# A nanobody against a Bacillota CoA binding domain protein

The target was a CoA binding domain protein from Bacillota.

Target sequence: MTIQQALDQKVWAVIGATDKTEKFGYKIYKCLKDHGYEVYPVNPNVAEVDGDKCYSSLSALPVVPAVVDFVVPESAGLAALDECKELGISTVWLQPGADKPSVVEKAHALNLHVIQDCVLVQLP

Starting nanobody sequence: QLQLVESGGGLVQAGGSMRLSCAASGSIIGVLLGWHRQAPGKQRELVAAIVGDLTDYDDSVKGRFTISRDNTKNTVYLQMNSLKVEDTAVYYCARLVKQGGGSIMYWGQGTQVTVSS

The two are predicted to dock like this:
């Protein structure tokens, strides 16, 4: 799957979305939302992001997203990849800093489509 | 293309501080910039990123390092406090730019930081 093919998908989730407006997780979520995506924030420690319900996990979402955007540390990213595989989510978008070699290697080992890019660069 | 030149590296004792500078050849307003580092035998990894007032840090440096910028000087800084031996690496300034069907990373030449015990 190409970057443009992923950006053409309607339903997204952002793992690591946050209500802290100075953080990349907030801005990435907000960017997708403002560009008209059906985007769901996922963070077990946050109740709302930009006034929207934040979900504790991918399995708690009301729909299965086509693309999952990763804005989390290595350990959380590794765990979320297992969850993506179990839920039949085939495409993961790894933001800069979330794309450590271990995370990229595991995503490939799970036969996920891996994108290493930044939503803030692609959707100005 | 926007050129990036790092400076400020050198030798420092553990617990010390150091500030790195990244001078850009043009405007950095609206540009996503980052500091990456490459320790011996390891892959280059993102340490800190900045665009506008938005900043983020790798967990290994959070609370110790601060990324900042001066738009009038087209310069990005990395203030490194409470330095540890494991912070020893070549530090690179980089920018990520939309190009073609994806993005391209543009790198500076790097500056060596060595932390001694």
């Amino acid at each position: 799957m190409t970057i443009q093919q992923a950006l053409d998908q309607k339903v997204w989730a952002v793992i690591g979305a946050t209500d802290k407006t100075e953080k990349f997780g907030y801005k990435i979520y907000k960017c997708l939302k403002d560009h008209g995506y059906e985007v769901y924030p996922v963070n077990p420690n946050v109740a709302e992001v930009d006034g929207d319900k934040c979900y504790s996990s991918l399995s708690a979402l009301p729909v299965v997203p086509a693309v999952v955007d990763f804005v989390v540390p290595e350990s959380a990213g590794l765990a979320a990849l297992d969850e993506c595989k179990e839920l039949g989510i085939s495409t993961v978008w790894l933001q800069p800093g979330a794309d450590k070699p271990s995370v990229v290697e595991k995503a490939h080992a799970l036969n996920l489509h891996v994108i290493q890019d930044c939503v803030l660069v692609q959707l100005p | 293309q926007l050129q990036l030149v790092e400076s400020g590296g050198g030798l420092v004792q553990a617990g010390g501080s150091m500030r790195l500078s990244c001078a850009a050849s043009g405007s950095i307003i609206g540009v996503l910039l980052g500091w990456h580092r490459q320790a011996p035998g390891k892959q280059r990894e993102l340490v800190a990123a900045i665009v506008g007032d938005l900043t983020d840090y790798d967990d290994s440096v959070k609370g110790r390092f601060t990324i900042s910028r001066d738009n009038t000087k087209n310069t990005v800084y990395l203030q490194m406090n409470s330095l540890k031996v494991e912070d020893t690496a070549v530090y690179y300034c980089a920018r990520l730019v939309k190009q073609g069907g994806g993005s391209i990373m543009y790198w500076g030449q790097g500056t060596q930081v060595t932390v001694s015990s």

The site combined helices and loops, mixing nonpolar target residues (F24, P96, C118, V121) with polar and charged ones (K100, D117, Q122). The nanobody met it with framework residues and all three complementarity-determining regions (CDRs). Numbering is sequential along each chain and follows no antibody scheme.

Every structure and binding outcome here came from computation, not experiment. At each step, a script mutated the working design, the best variant so far, and the result was compared with that design.

## 1. L96F

L96F was predicted to leave the nanobody less able to bind the target. In CDR3, the leucine had rested against target V121, whereas phenylalanine lay against target P96. Both side chains are hydrophobic, so the rigid ring's size or shape was probably the difficulty. Leucine stayed.

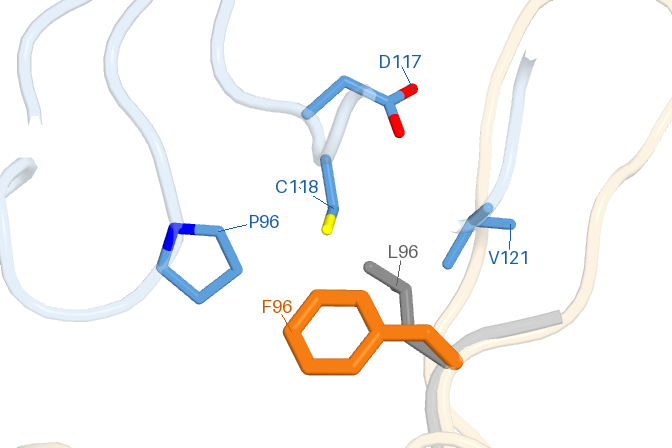
L96F near target P96, D117, C118 and V121, with the old side chain gray, the new one orange and target residues blue. Throughout, dashed lines are the polar contacts of just the one model drawn; the text follows the consensus of the predictions, so the two can differ.

## 2. S103W

The S103W variant's predicted affinity decreased sharply. This CDR3 serine had hydrogen-bonded to target D117 through its backbone, and to target D117 and Q122 through its hydroxyl. With tryptophan, the nanobody could not be placed reliably, plausibly because a bulky ring cannot reproduce that compact polar network. The mutation was dropped.

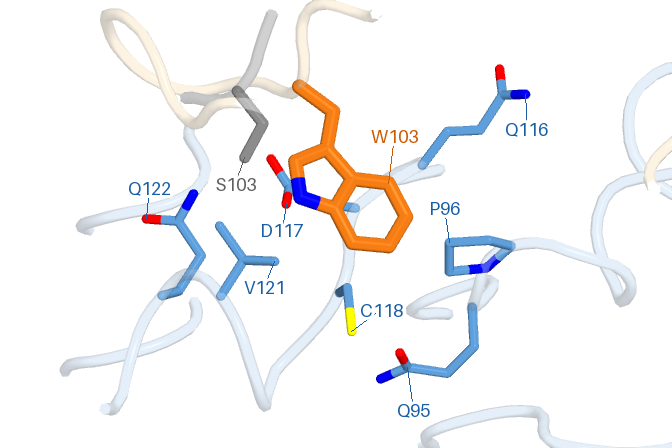
S103W laid onto the earlier pose, near target D117, C118, V121 and Q122.

## 3. I50W and G102Y

Together, I50W and G102Y gave a large loss in predicted affinity. I50 in CDR2 had only grazed target F24, while the backbone of G102 in CDR3 had hydrogen-bonded to target Q122. No dependable pose emerged. Either ring might have crowded its surroundings, but their effects could not be separated, and neither was kept.

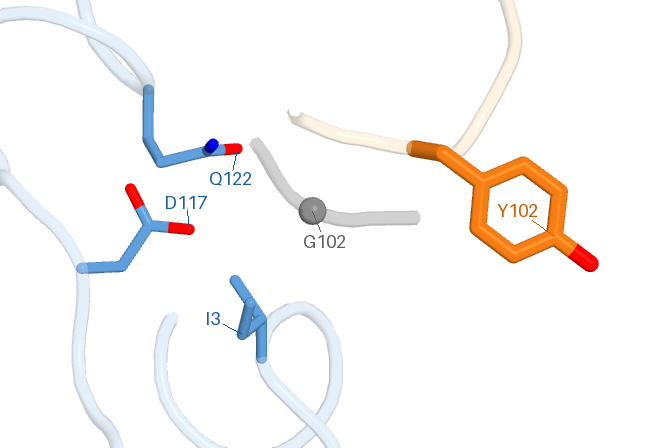
G102Y laid onto the earlier pose, near target I3, D117 and Q122.

## 4. S103I

S103I was expected to leave the nanobody far less able to bind. Isoleucine is branched and lacks the hydroxyl that linked this CDR3 position to target D117 and Q122. Losing those bonds was a likely cause, although the variant had no trustworthy pose to inspect. Serine remained.

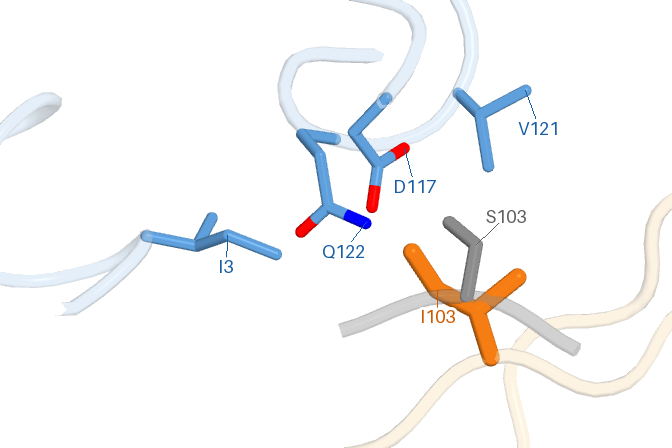
S103I superposed on the earlier pose, beside target I3, D117, V121 and Q122.

## 5. G52R

The G52R variant's computed affinity increased greatly. Glycine at this CDR2 position had made no steady target contact. Arginine hydrogen-bonded to the backbone of target L120 and leaned on target P124; elsewhere, binder L96 gained contact with target C118. A long side chain tipped with hydrogen-bond donors suits an exposed backbone carbonyl, and that reach probably supplied a new anchor. This variant became the working design.

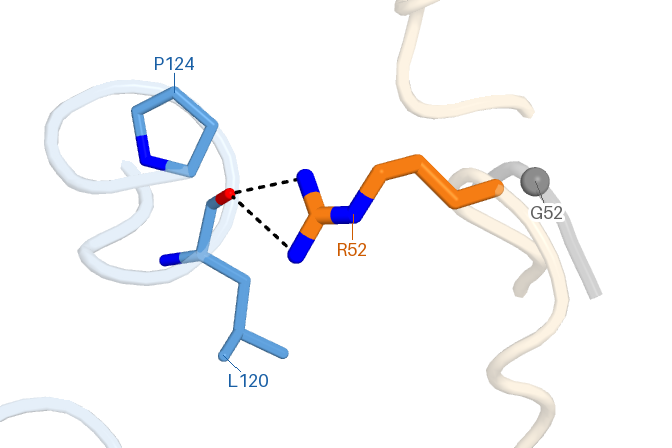
G52R beside target L120 and P124, with the old binder laid onto the new pose.

## 6. S103K

S103K brought a loss in predicted affinity. In CDR3, serine's hydrogen bonds to target D117 and Q122 gave way to a lysine salt bridge with target D99, and the pose shifted. Binder L96 and V97 gained contacts with target P96 and D117, respectively, but framework Q43 lost target E74, K100 and P101. The new charge pair apparently did not repay those losses, and lysine was rejected.

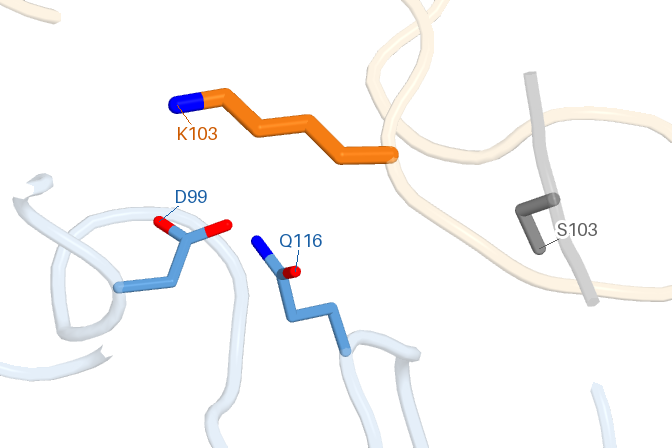
S103K near target D99 and Q116, with the old binder laid onto the new pose.

## 7. L96E and K98G

L96E with K98G, both in CDR3, was predicted to leave the nanobody much less able to bind. L96 had lain against target D117 and C118; glutamate put a negative charge near that aspartate, probably causing repulsion. K98 had only brushed target V121 and Q122, and glycine brushed target I3 and D117. Binder L32 and K62 gained contacts, while binder Q43 lost several. Neither mutation's share was isolated, and both were discarded.

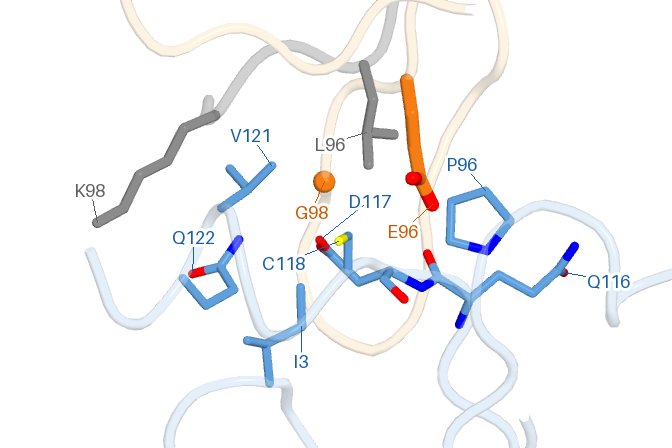
L96E and K98G among target residues including I3, D117, C118, V121 and Q122.

## 8. L32R and D56L

With L32R and D56L, modelled affinity fell steeply. L32 in CDR1 had touched target C118 and V121. D56 in CDR2 had formed a salt bridge with target K23 and a hydrogen bond to the backbone of target F24. The pair put charge on a nonpolar patch and removed it from a polar one. Either mismatch could explain why no reliable pose was found. The working design was unchanged.

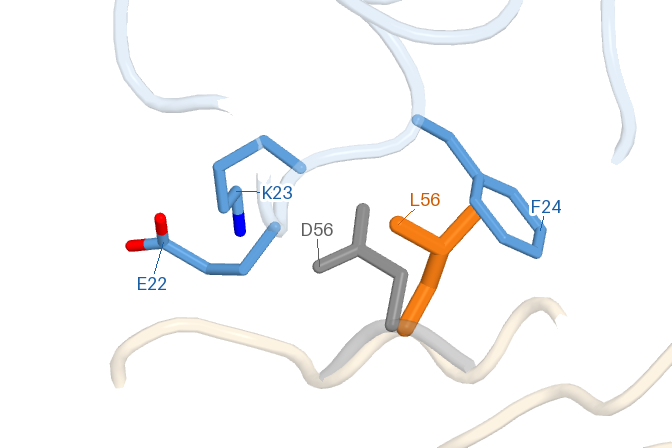
D56L laid onto the earlier pose, near target E22, K23 and F24.

## 9. V31A and L33M

V31A and L33M produced a gain in predicted affinity. Neither CDR1 position touched the target steadily before or after, and binder L32, between them, lost its contact with target V121. The contacts therefore did not explain the gain, nor could either mutation be credited alone. Both joined G52R in the working design.

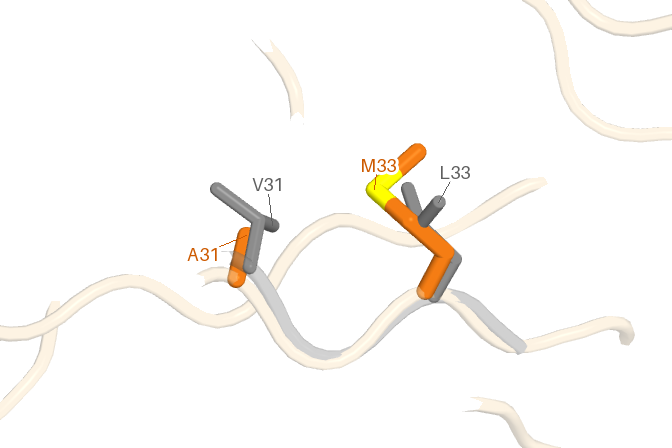
V31A and L33M, with no target residue close enough to be drawn.

## 10. R52L

R52L was expected to make the nanobody far less able to bind. Arginine's hydrogen bond to the backbone of target L120 and its contact with target P124 disappeared, and leucine found no steady partner. Its CDR2 neighbour L54 also lost target L120. This suggested that arginine's length and polar tip mattered more than simply having a side chain here. Arginine was retained.

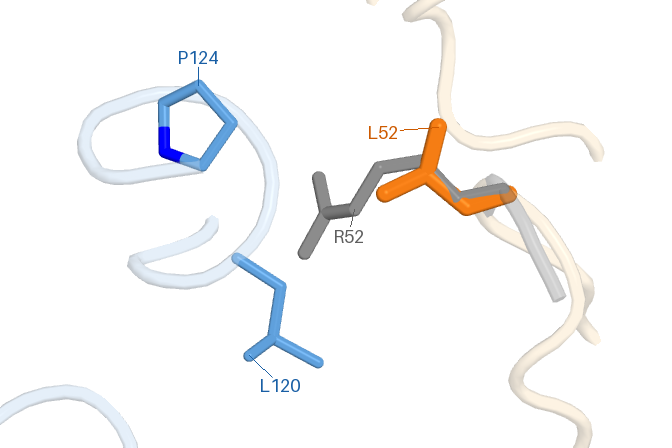
R52L beside target L120 and P124.

## 11. L96Y

The L96Y variant's predicted affinity decreased greatly. Leucine had sat against target C118, but tyrosine met target P96, as phenylalanine had. Further along CDR3, G102 lost its backbone hydrogen bond to target Q122. An aromatic ring here seemed unable to take leucine's place, and this one may have disturbed the loop. It was not adopted.

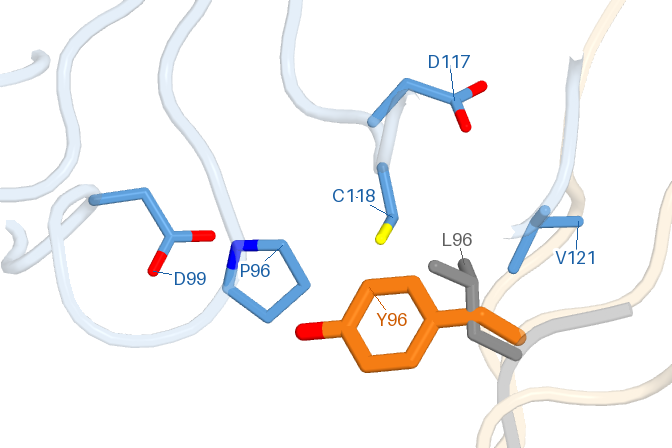
L96Y near target P96, D99, D117, C118 and V121.

## 12. V51I and S103W

V51I with S103W led to a large predicted affinity loss. V51 in CDR2 had contacted target L120, and S103 in CDR3 had bonded to target D117 and Q122. The variant could not be positioned with confidence. S103W alone had done the same in step 2, so it could account for the result, leaving the effect of V51I unknown. Neither was carried forward.

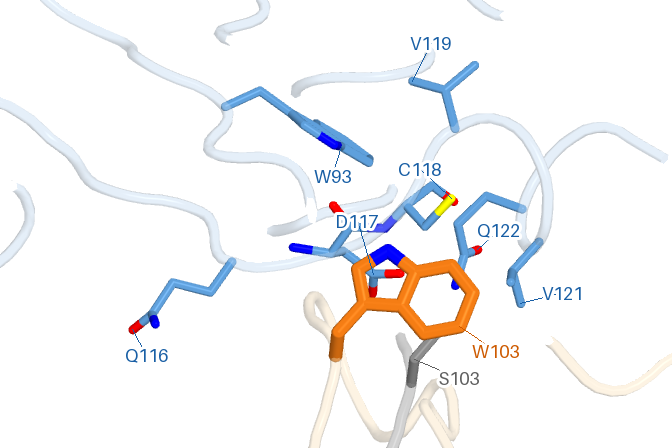
S103W superposed on the earlier pose, among target residues including W93, D117, C118 and Q122.

## 13. L96Y and K98P

The CDR3 pair L96Y and K98P was predicted to leave binding much weaker. Tyrosine again traded target C118 for P96. K98 had hydrogen-bonded to the backbone of target Q122, which proline cannot do; it merely skimmed target D117 and Q122. Binder L32 gained target P96, while binder Q43 lost several contacts. Since L96Y alone had been very costly, proline's contribution was unclear. Both were set aside.

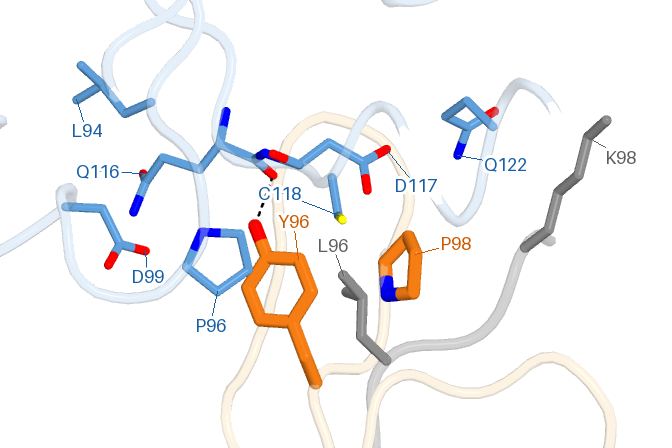
L96Y and K98P near target residues including P96, D117, C118 and Q122.

## 14. V97A

The V97A variant's computed affinity increased. Valine and alanine at this CDR3 position both made only glancing contact with target V121. However, neighbouring binder K98 now settled against that residue, while binder Q43 lost contacts with target P101 and S102. The smaller side chain may have helped indirectly by letting the loop seat better. V97A entered the working design.

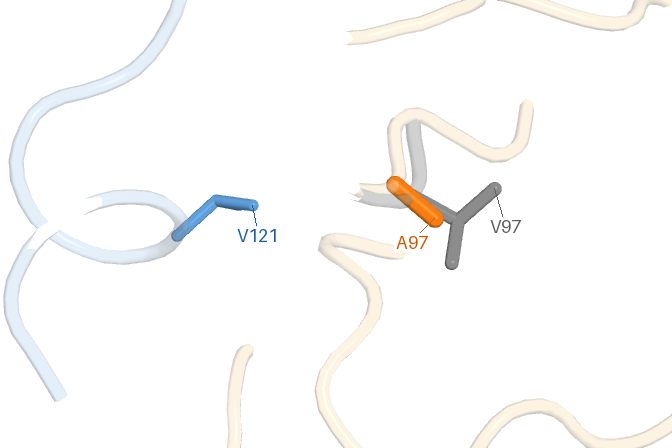
V97A beside target V121.

## 15. S103L

S103L caused a large loss in predicted affinity. Leucine still touched target D117, but without serine's hydrogen bonds to target D117 and Q122. Binder L32 and L96 exchanged target C118 for P96, L32 also met target F24, and binder K98 lost target V121. Nonpolar contact appeared a poor substitute for this CDR3 hydrogen-bond network, and serine stayed.

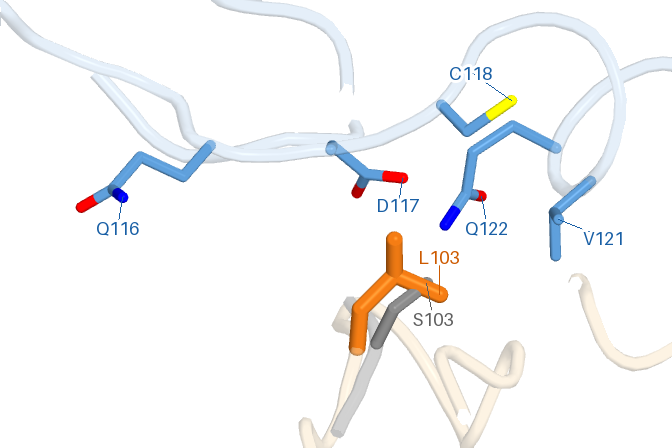
L103 of the S103L variant, with the old serine, near target Q116, D117, C118, V121 and Q122.

## 16. D56F

D56F was expected to leave the nanobody less able to bind. In CDR2, phenylalanine lay against target F24 and G97, giving up aspartate's salt bridge to target K23 and hydrogen bond to the backbone of target F24. Other contacts rearranged: binder V51, for example, gained target F24 as binder A49 lost it. Aromatic packing probably could not replace the polar bonds, and aspartate was kept.

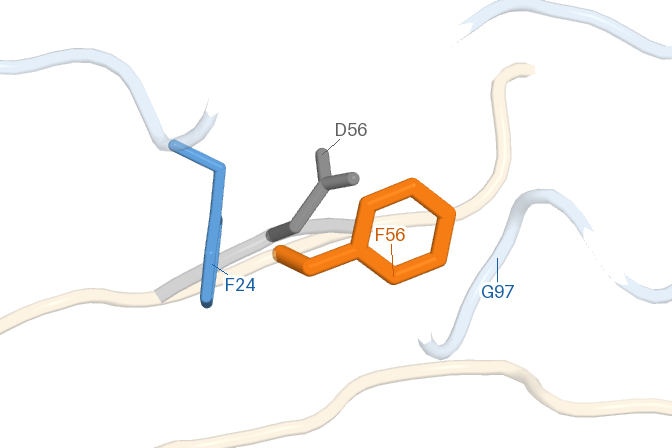
D56F near target F24 and G97, with the old binder laid onto the new pose.

## The final design and what the target favored

The best design carried V31A, L33M, G52R and V97A. It was predicted to bind far better than the start, with a confidently modelled interface.

Final sequence: QLQLVESGGGLVQAGGSMRLSCAASGSIIGALMGWHRQAPGKQRELVAAIVRDLTDYDDSVKGRFTISRDNTKNTVYLQMNSLKVEDTAVYYCARLAKQGGGSIMYWGQGTQVTVSS

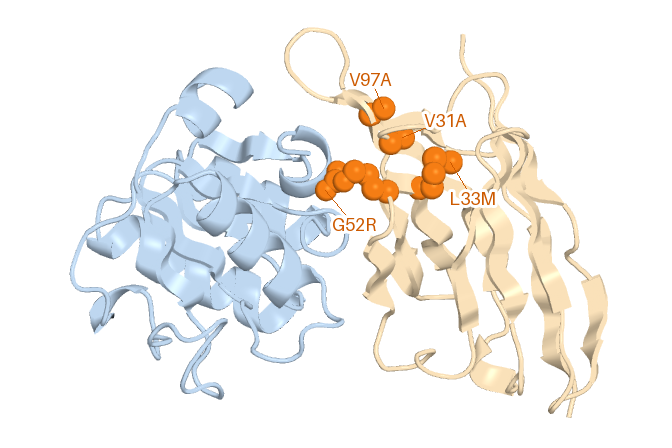
The final complex, with the target pale blue, the binder pale orange and the side chains of A31, M33, R52 and A97 as orange spheres.

In CDR3, the predictions favored a small hydroxyl side chain at 103, bonding to target D117 and Q122, and an aliphatic leucine at 96, against target D117 and C118. Binder K98 and G102 also held target Q122, though neither was mutated alone. In CDR2, they favored a long hydrogen-bond donor at 52, reaching the backbone of target L120, and an acidic residue at 56, paired with target K23.

Around these, binder L32, L46, A49, V51 and L54 supplied nonpolar contacts, while framework D59 and K62 formed salt bridges with target K23 and E22, respectively. Binder A97 and the A31/M33 pair were favored despite little or no direct contact. The predictions argued against larger side chains at binder 103, aromatic rings at 96 and probably negative charge there too, and hydrophobic replacements for the charged residues at 52 and 56.